The target is a eukaryotic cold-shock domain (CSD) protein: MTERVKGTVKWFNTTKGFGFITPVVGGEDLFVHQSSLKSDGYRSLNDGDAVEFSIGFGNDGRTKAVEVTAPGVLH

The starting design is a 93-residue minibinder: SPVIAYVRVPKDNSAMLVRFRGKDGRIHYERVEVSKLDPEDQQLFKDLVEMYRDGEIAREELARLIRNNFVGVFRRLEEKYGVRLSVEVEVEQ

Computed backbone of the complex, before any changes:
């Protein structure tokens, strides 16, 4: 069972396809790539969006946000 | 407490030129070639520096992002020189 974390989108650059999320519980901002957004075709985030995500790791041990969802956005 | 590593980024974004004072009191210089990073990291580095040059992120934010998203680079240096590093950044215009 993958732990889910809540956070707020700090910023997301739609042209470059990545951004950073500030976890609600604190700590360092976490990298998020558009490929890690759980969507049926929408692959962007808005600054200030509330999100839920899991903690993932990159090849060099970098932490990042994966399986990112925006539960407050229904349509 | 961490030793400050000064990371200079040349105009062409080809490297991180890292300078810091070691425990032996000497200044150490290390060149980290961006072209030797994984392709995803090469693109991330280019994008972050470009955002800084365009004024989209501040110098302090760029320094934090480099330290936290290129951890393998700094871990290798920390192990080689027996230090803990914090990062300051200087981007050539």

The site lies across the target's strands, where the aromatic residues W11, F18, F20 and F31 are exposed. Around them are the basic K10, K16, R62 and K64, the polar N13, and loops carrying E28, D29 and D60. The binder meets this surface with helices 1 and 2, the loop between them, and the start of helix 3. All structures and binding effects described here are computed, and none has been measured in an experiment.

The first mutant is E40W/L44I/R64K. In the starting binder, E40 forms a salt bridge with target R62, L44 rests against target F18 and F31, and R64 sits near the like charge of target K10. The mutant is less likely to bind, by the model, and is set aside. It cannot be placed reliably on the target, and the three effects cannot be separated.

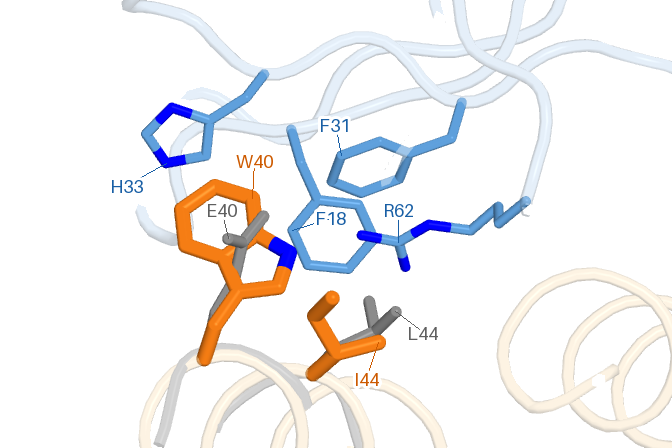
E40W and L44I are laid onto the earlier design's pose near target F18, F31, H33 and R62, with old side chains gray, new ones orange and target residues blue. Here and below, any dashes link polar atoms that lie close in one sampled model; a bond that most other predictions lack is treated as absent in the text.

Q43E changes a helix 1 residue that has no lasting contact with the target. The prediction is essentially unchanged, and the starting design stays. Glutamate finds no partner either, which probably explains why the added charge matters little.

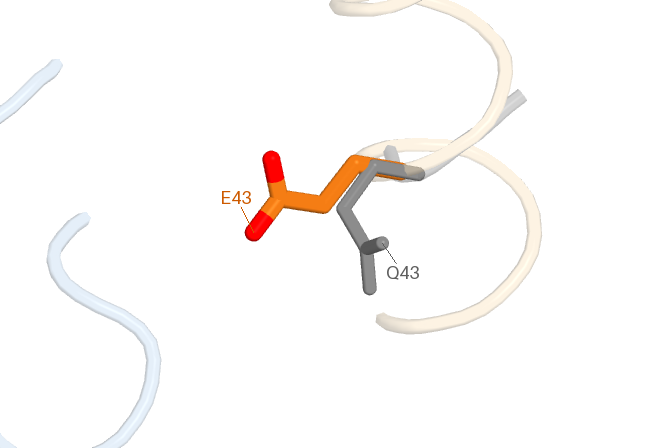
Q43E is shown, with no target residue near enough to draw.

V71P replaces a valine at the start of helix 3 that lies against target D60 and R62. The calculation favors the swap, making this the best design so far. Proline touches the same residues, while an unfavorable approach between binder E61 and target D29 disappears. Proline often suits a helix's first turn, so it may steady the backbone here.

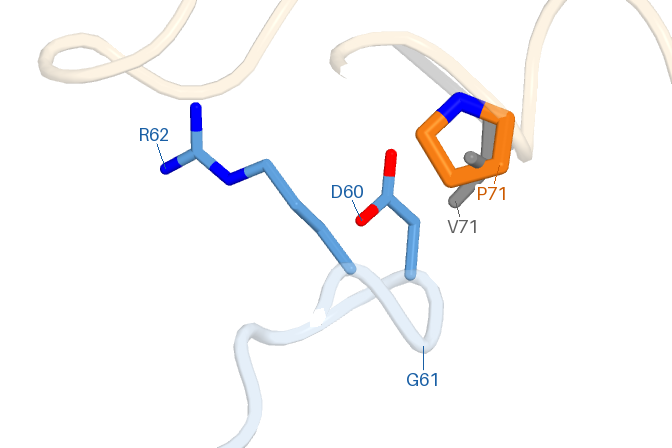
V71P is shown beside target D60, G61 and R62.

N68Y alters a helix 2 residue that touches target E28. The result is a predicted loss, so asparagine stays. Tyrosine still meets E28, and binder I57 gains contact with target W11. These contacts do not explain the loss, though a small amide may suit the acidic loop better than a bulky ring.

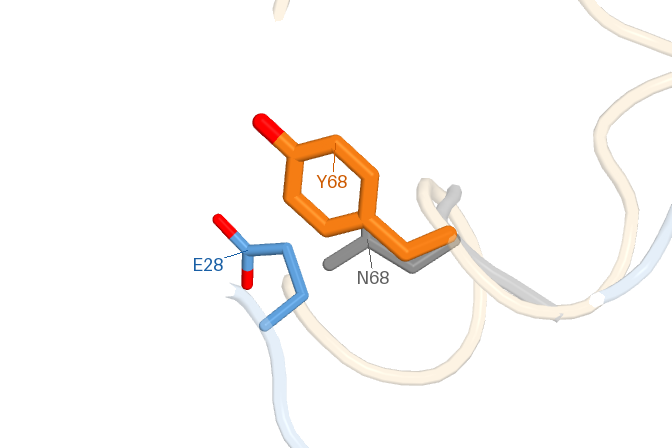
N68Y is shown beside target E28.

L44Y puts an aromatic ring in place of the helix 1 leucine lying on target F18 and F31. The calculation strongly disfavors it, and it is dropped. No dependable binding arrangement emerges, perhaps because tyrosine is too large for the space between the helix and the target's rings.

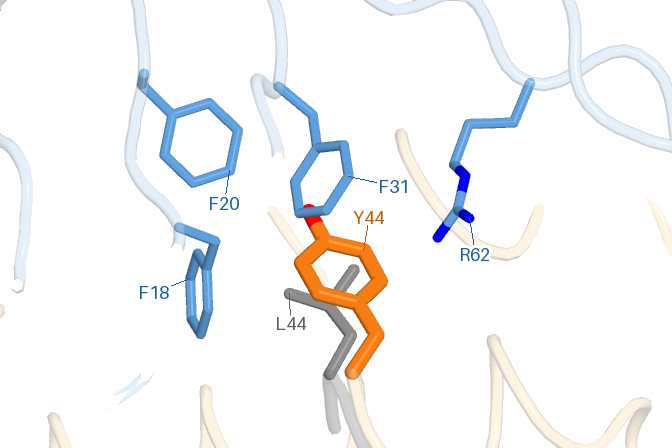
L44Y is shown with target F18, F20, F31 and R62.

In K46E/D47S/R84E, only D47 starts at the interface, touching target K16 and F18 from helix 1 and forming a salt bridge with K16. By the model, this mutant is less likely to bind, and it is not kept. Serine touches both residues without the bridge, and neither new glutamate engages the target. The cause could lie with the serine or with the two charge reversals.

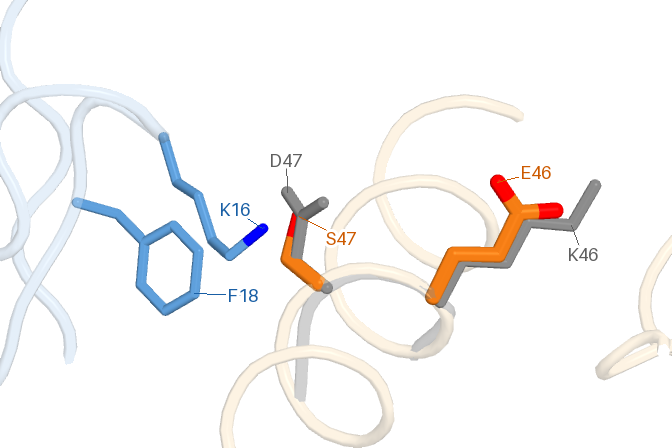
D47S and K46E are shown with target K16 and F18.

E56L replaces the binder's loop glutamate, which hydrogen-bonds to target N13. A large predicted loss follows, and E56 is retained. The model no longer settles on a clear complex. Leucine's side chain cannot form hydrogen bonds, which suggests that this polar link helps locate the loop.

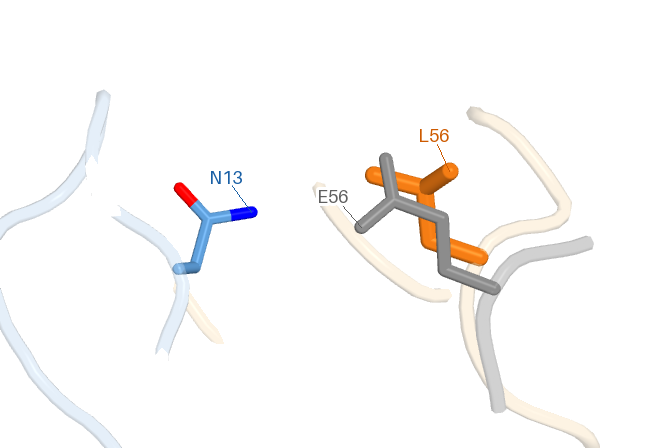
E56L is shown beside target N13.

L65M changes the helix 2 leucine that covers target F20. The mutant is about as likely to bind, by the model, and leucine stays. Methionine keeps F20 and also reaches target W11, as does binder I57. A similar hydrophobic side chain apparently serves equally well, with no clear benefit from the extra contacts.

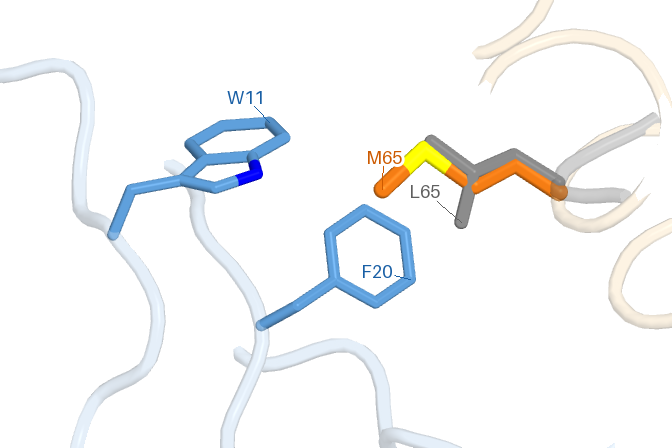
L65M is shown with target W11 and F20.

P39E/D47N/V73T combines swaps at two positions without regular target contact, in helices 1 and 3, with a swap of the aspartate that bridges to target K16 and touches F18. This brings a predicted gain, and all three are carried forward. N47 still lies against K16 and F18, T73 grazes target D60, and E39 has no steady partner. Elsewhere, binder L44 gains contact with target R62, binder M51 with target F18, and binder R64 forms a salt bridge with target E28. The interface may have settled more closely, but no single swap can take the credit. The salt bridge at position 47 appears dispensable in this combination.

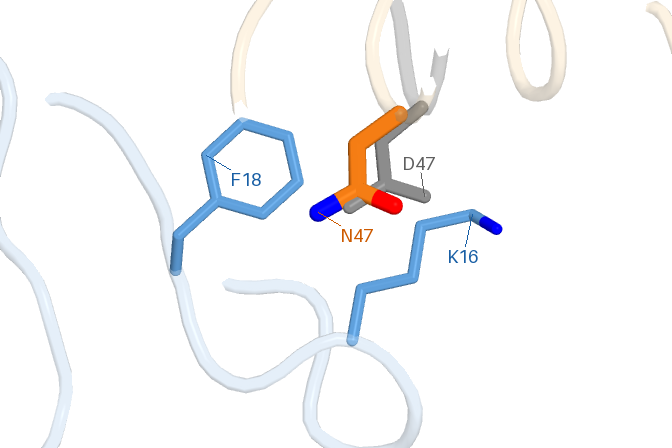
D47N is shown with target K16 and F18.

L44Q replaces the leucine that now touches target F18, F31 and R62. The model finds this mutant much less likely to bind, and it is discarded. Its placement is uncertain, plausibly because a polar amide is a poor cover for aromatic rings. Together with L44Y, this suggests that both size and hydrophobicity matter here.

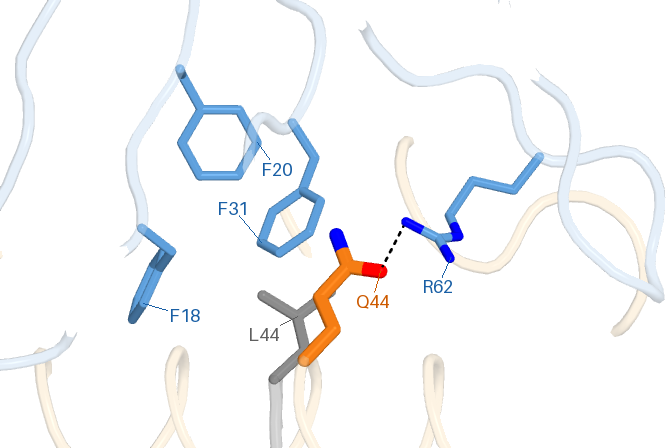
L44Q is shown with target F18, F20, F31 and R62.

E40F/E56D/L65A alters three parts of the interface. Binder E40 bridges to target R62 and K64, E56 hydrogen-bonds to target N13, and L65 covers target F20. The combination is heavily disfavored by the calculation and goes no further. There is no trustworthy complex to inspect, and the lost charge, the shorter reach or the smaller hydrophobic surface could each contribute.

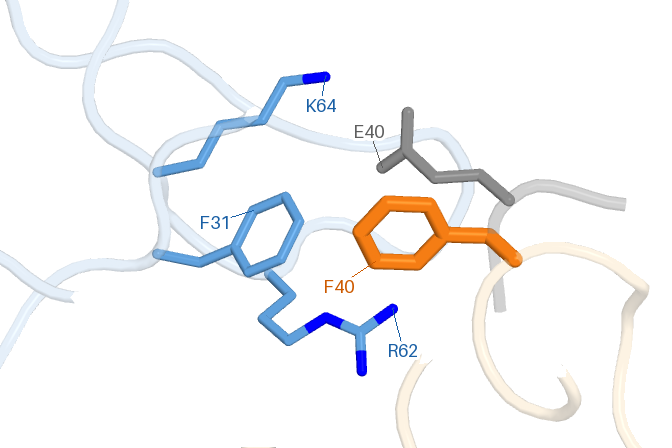
E40F is shown with target F31, R62 and K64.

D41S changes a helix 1 aspartate that forms a salt bridge with target R62 but also lies near the negative target D60. The mutant is more likely to bind, by the model, and becomes the best design so far. Serine hydrogen-bonds to R62. Binder P71 gains contact with target G61, while binder D38 loses a hydrogen bond to target N59. The neutral hydroxyl probably keeps a link to the arginine without repelling D60.

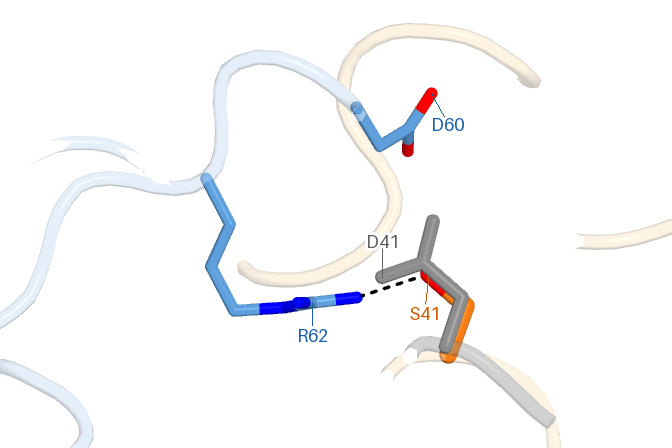
D41S is shown with target D60 and R62.

L65S puts a small polar residue in place of the leucine over target F20. The predicted loss is large, so leucine remains. Serine only brushes the ring. Since methionine is tolerated here, the position seems to need hydrophobic bulk more than one exact shape.

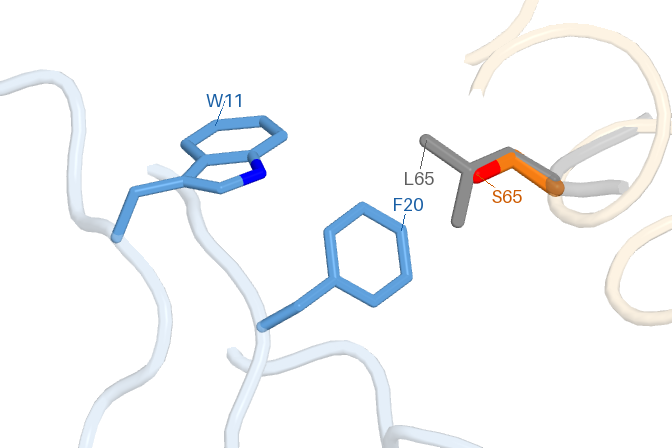
L65S is shown with target W11 and F20.

V89L changes a residue in the binder's strand 4 that makes no consistent target contact. The calculation shows no real preference, and valine is kept. Leucine also stays out of the interface, the likely reason for the tie.

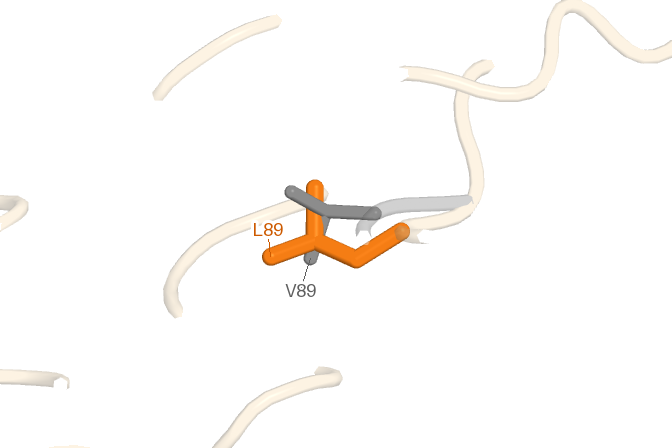
V89L is shown, with no target residue within drawing range.

E61D shortens the helix 2 glutamate that bridges to target K10 and sits near target D29. By the model, binding becomes far less likely, and the swap is rejected. Aspartate has the same charge but holds no steady contact with the target. With one methylene fewer, it apparently falls short of the lysine.

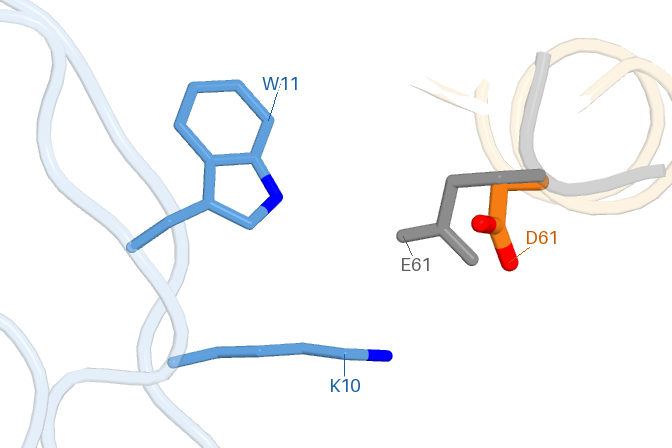
E61D is shown with target K10 and W11.

E40F, now on its own, replaces the glutamate paired with target R62 and K64. It produces a large predicted loss and is not adopted. Phenylalanine lies against target F31 and R62, and binder D38 regains its hydrogen bond to target N59. These contacts seem not to compensate for the missing salt bridges, a reading consistent with both earlier mutants that had a ring at position 40.

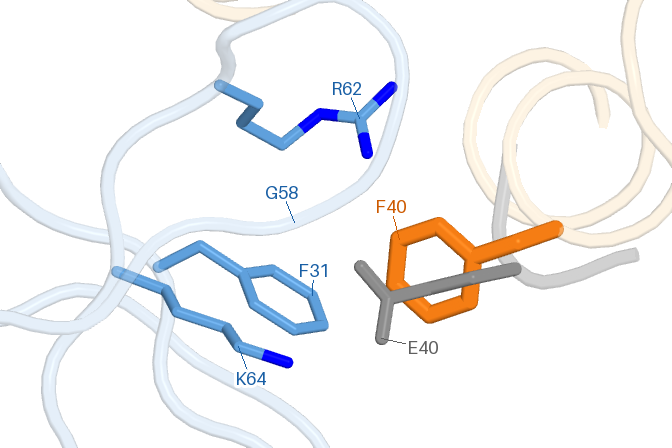
E40F is shown with target F31, G58, R62 and K64.

The best design overall carries P39E/D41S/D47N/V71P/V73T. The model is confident of its interface and finds it far more likely to bind than the starting design.

Its sequence is: SPVIAYVRVPKDNSAMLVRFRGKDGRIHYERVEVSKLDEESQQLFKNLVEMYRDGEIAREELARLIRNNFPGTFRRLEEKYGVRLSVEVEVEQ

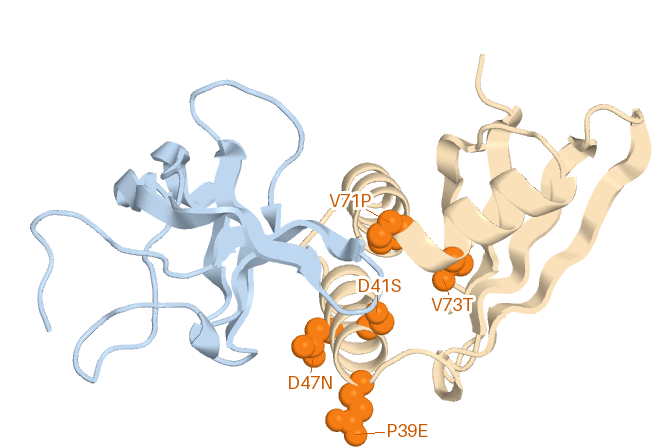
The final complex is shown with the target pale blue, the binder pale orange, and side chains that differ from the start as orange spheres.

The predictions favor a binder that covers this target's aromatic face with medium-sized hydrophobic side chains: leucine at position 44 over F18 and F31, and leucine or methionine at 65 over F20. Binder L48, M51 and I57 complete that cover in the model, though none was varied. Polar residues at 44 or 65 are disfavored, as is tyrosine at 44 or 68.

Around that center, the predictions favor glutamate at binder position 40 for target R62 and K64, at 56 for target N13, and at 61 for target K10. The swaps to avoid here are those that make 40 or 56 hydrophobic or shorten 61. Beside target D60, where an acid meets repulsion as well as attraction, the calculation prefers a neutral serine at binder position 41, together with proline at 71 to begin helix 3.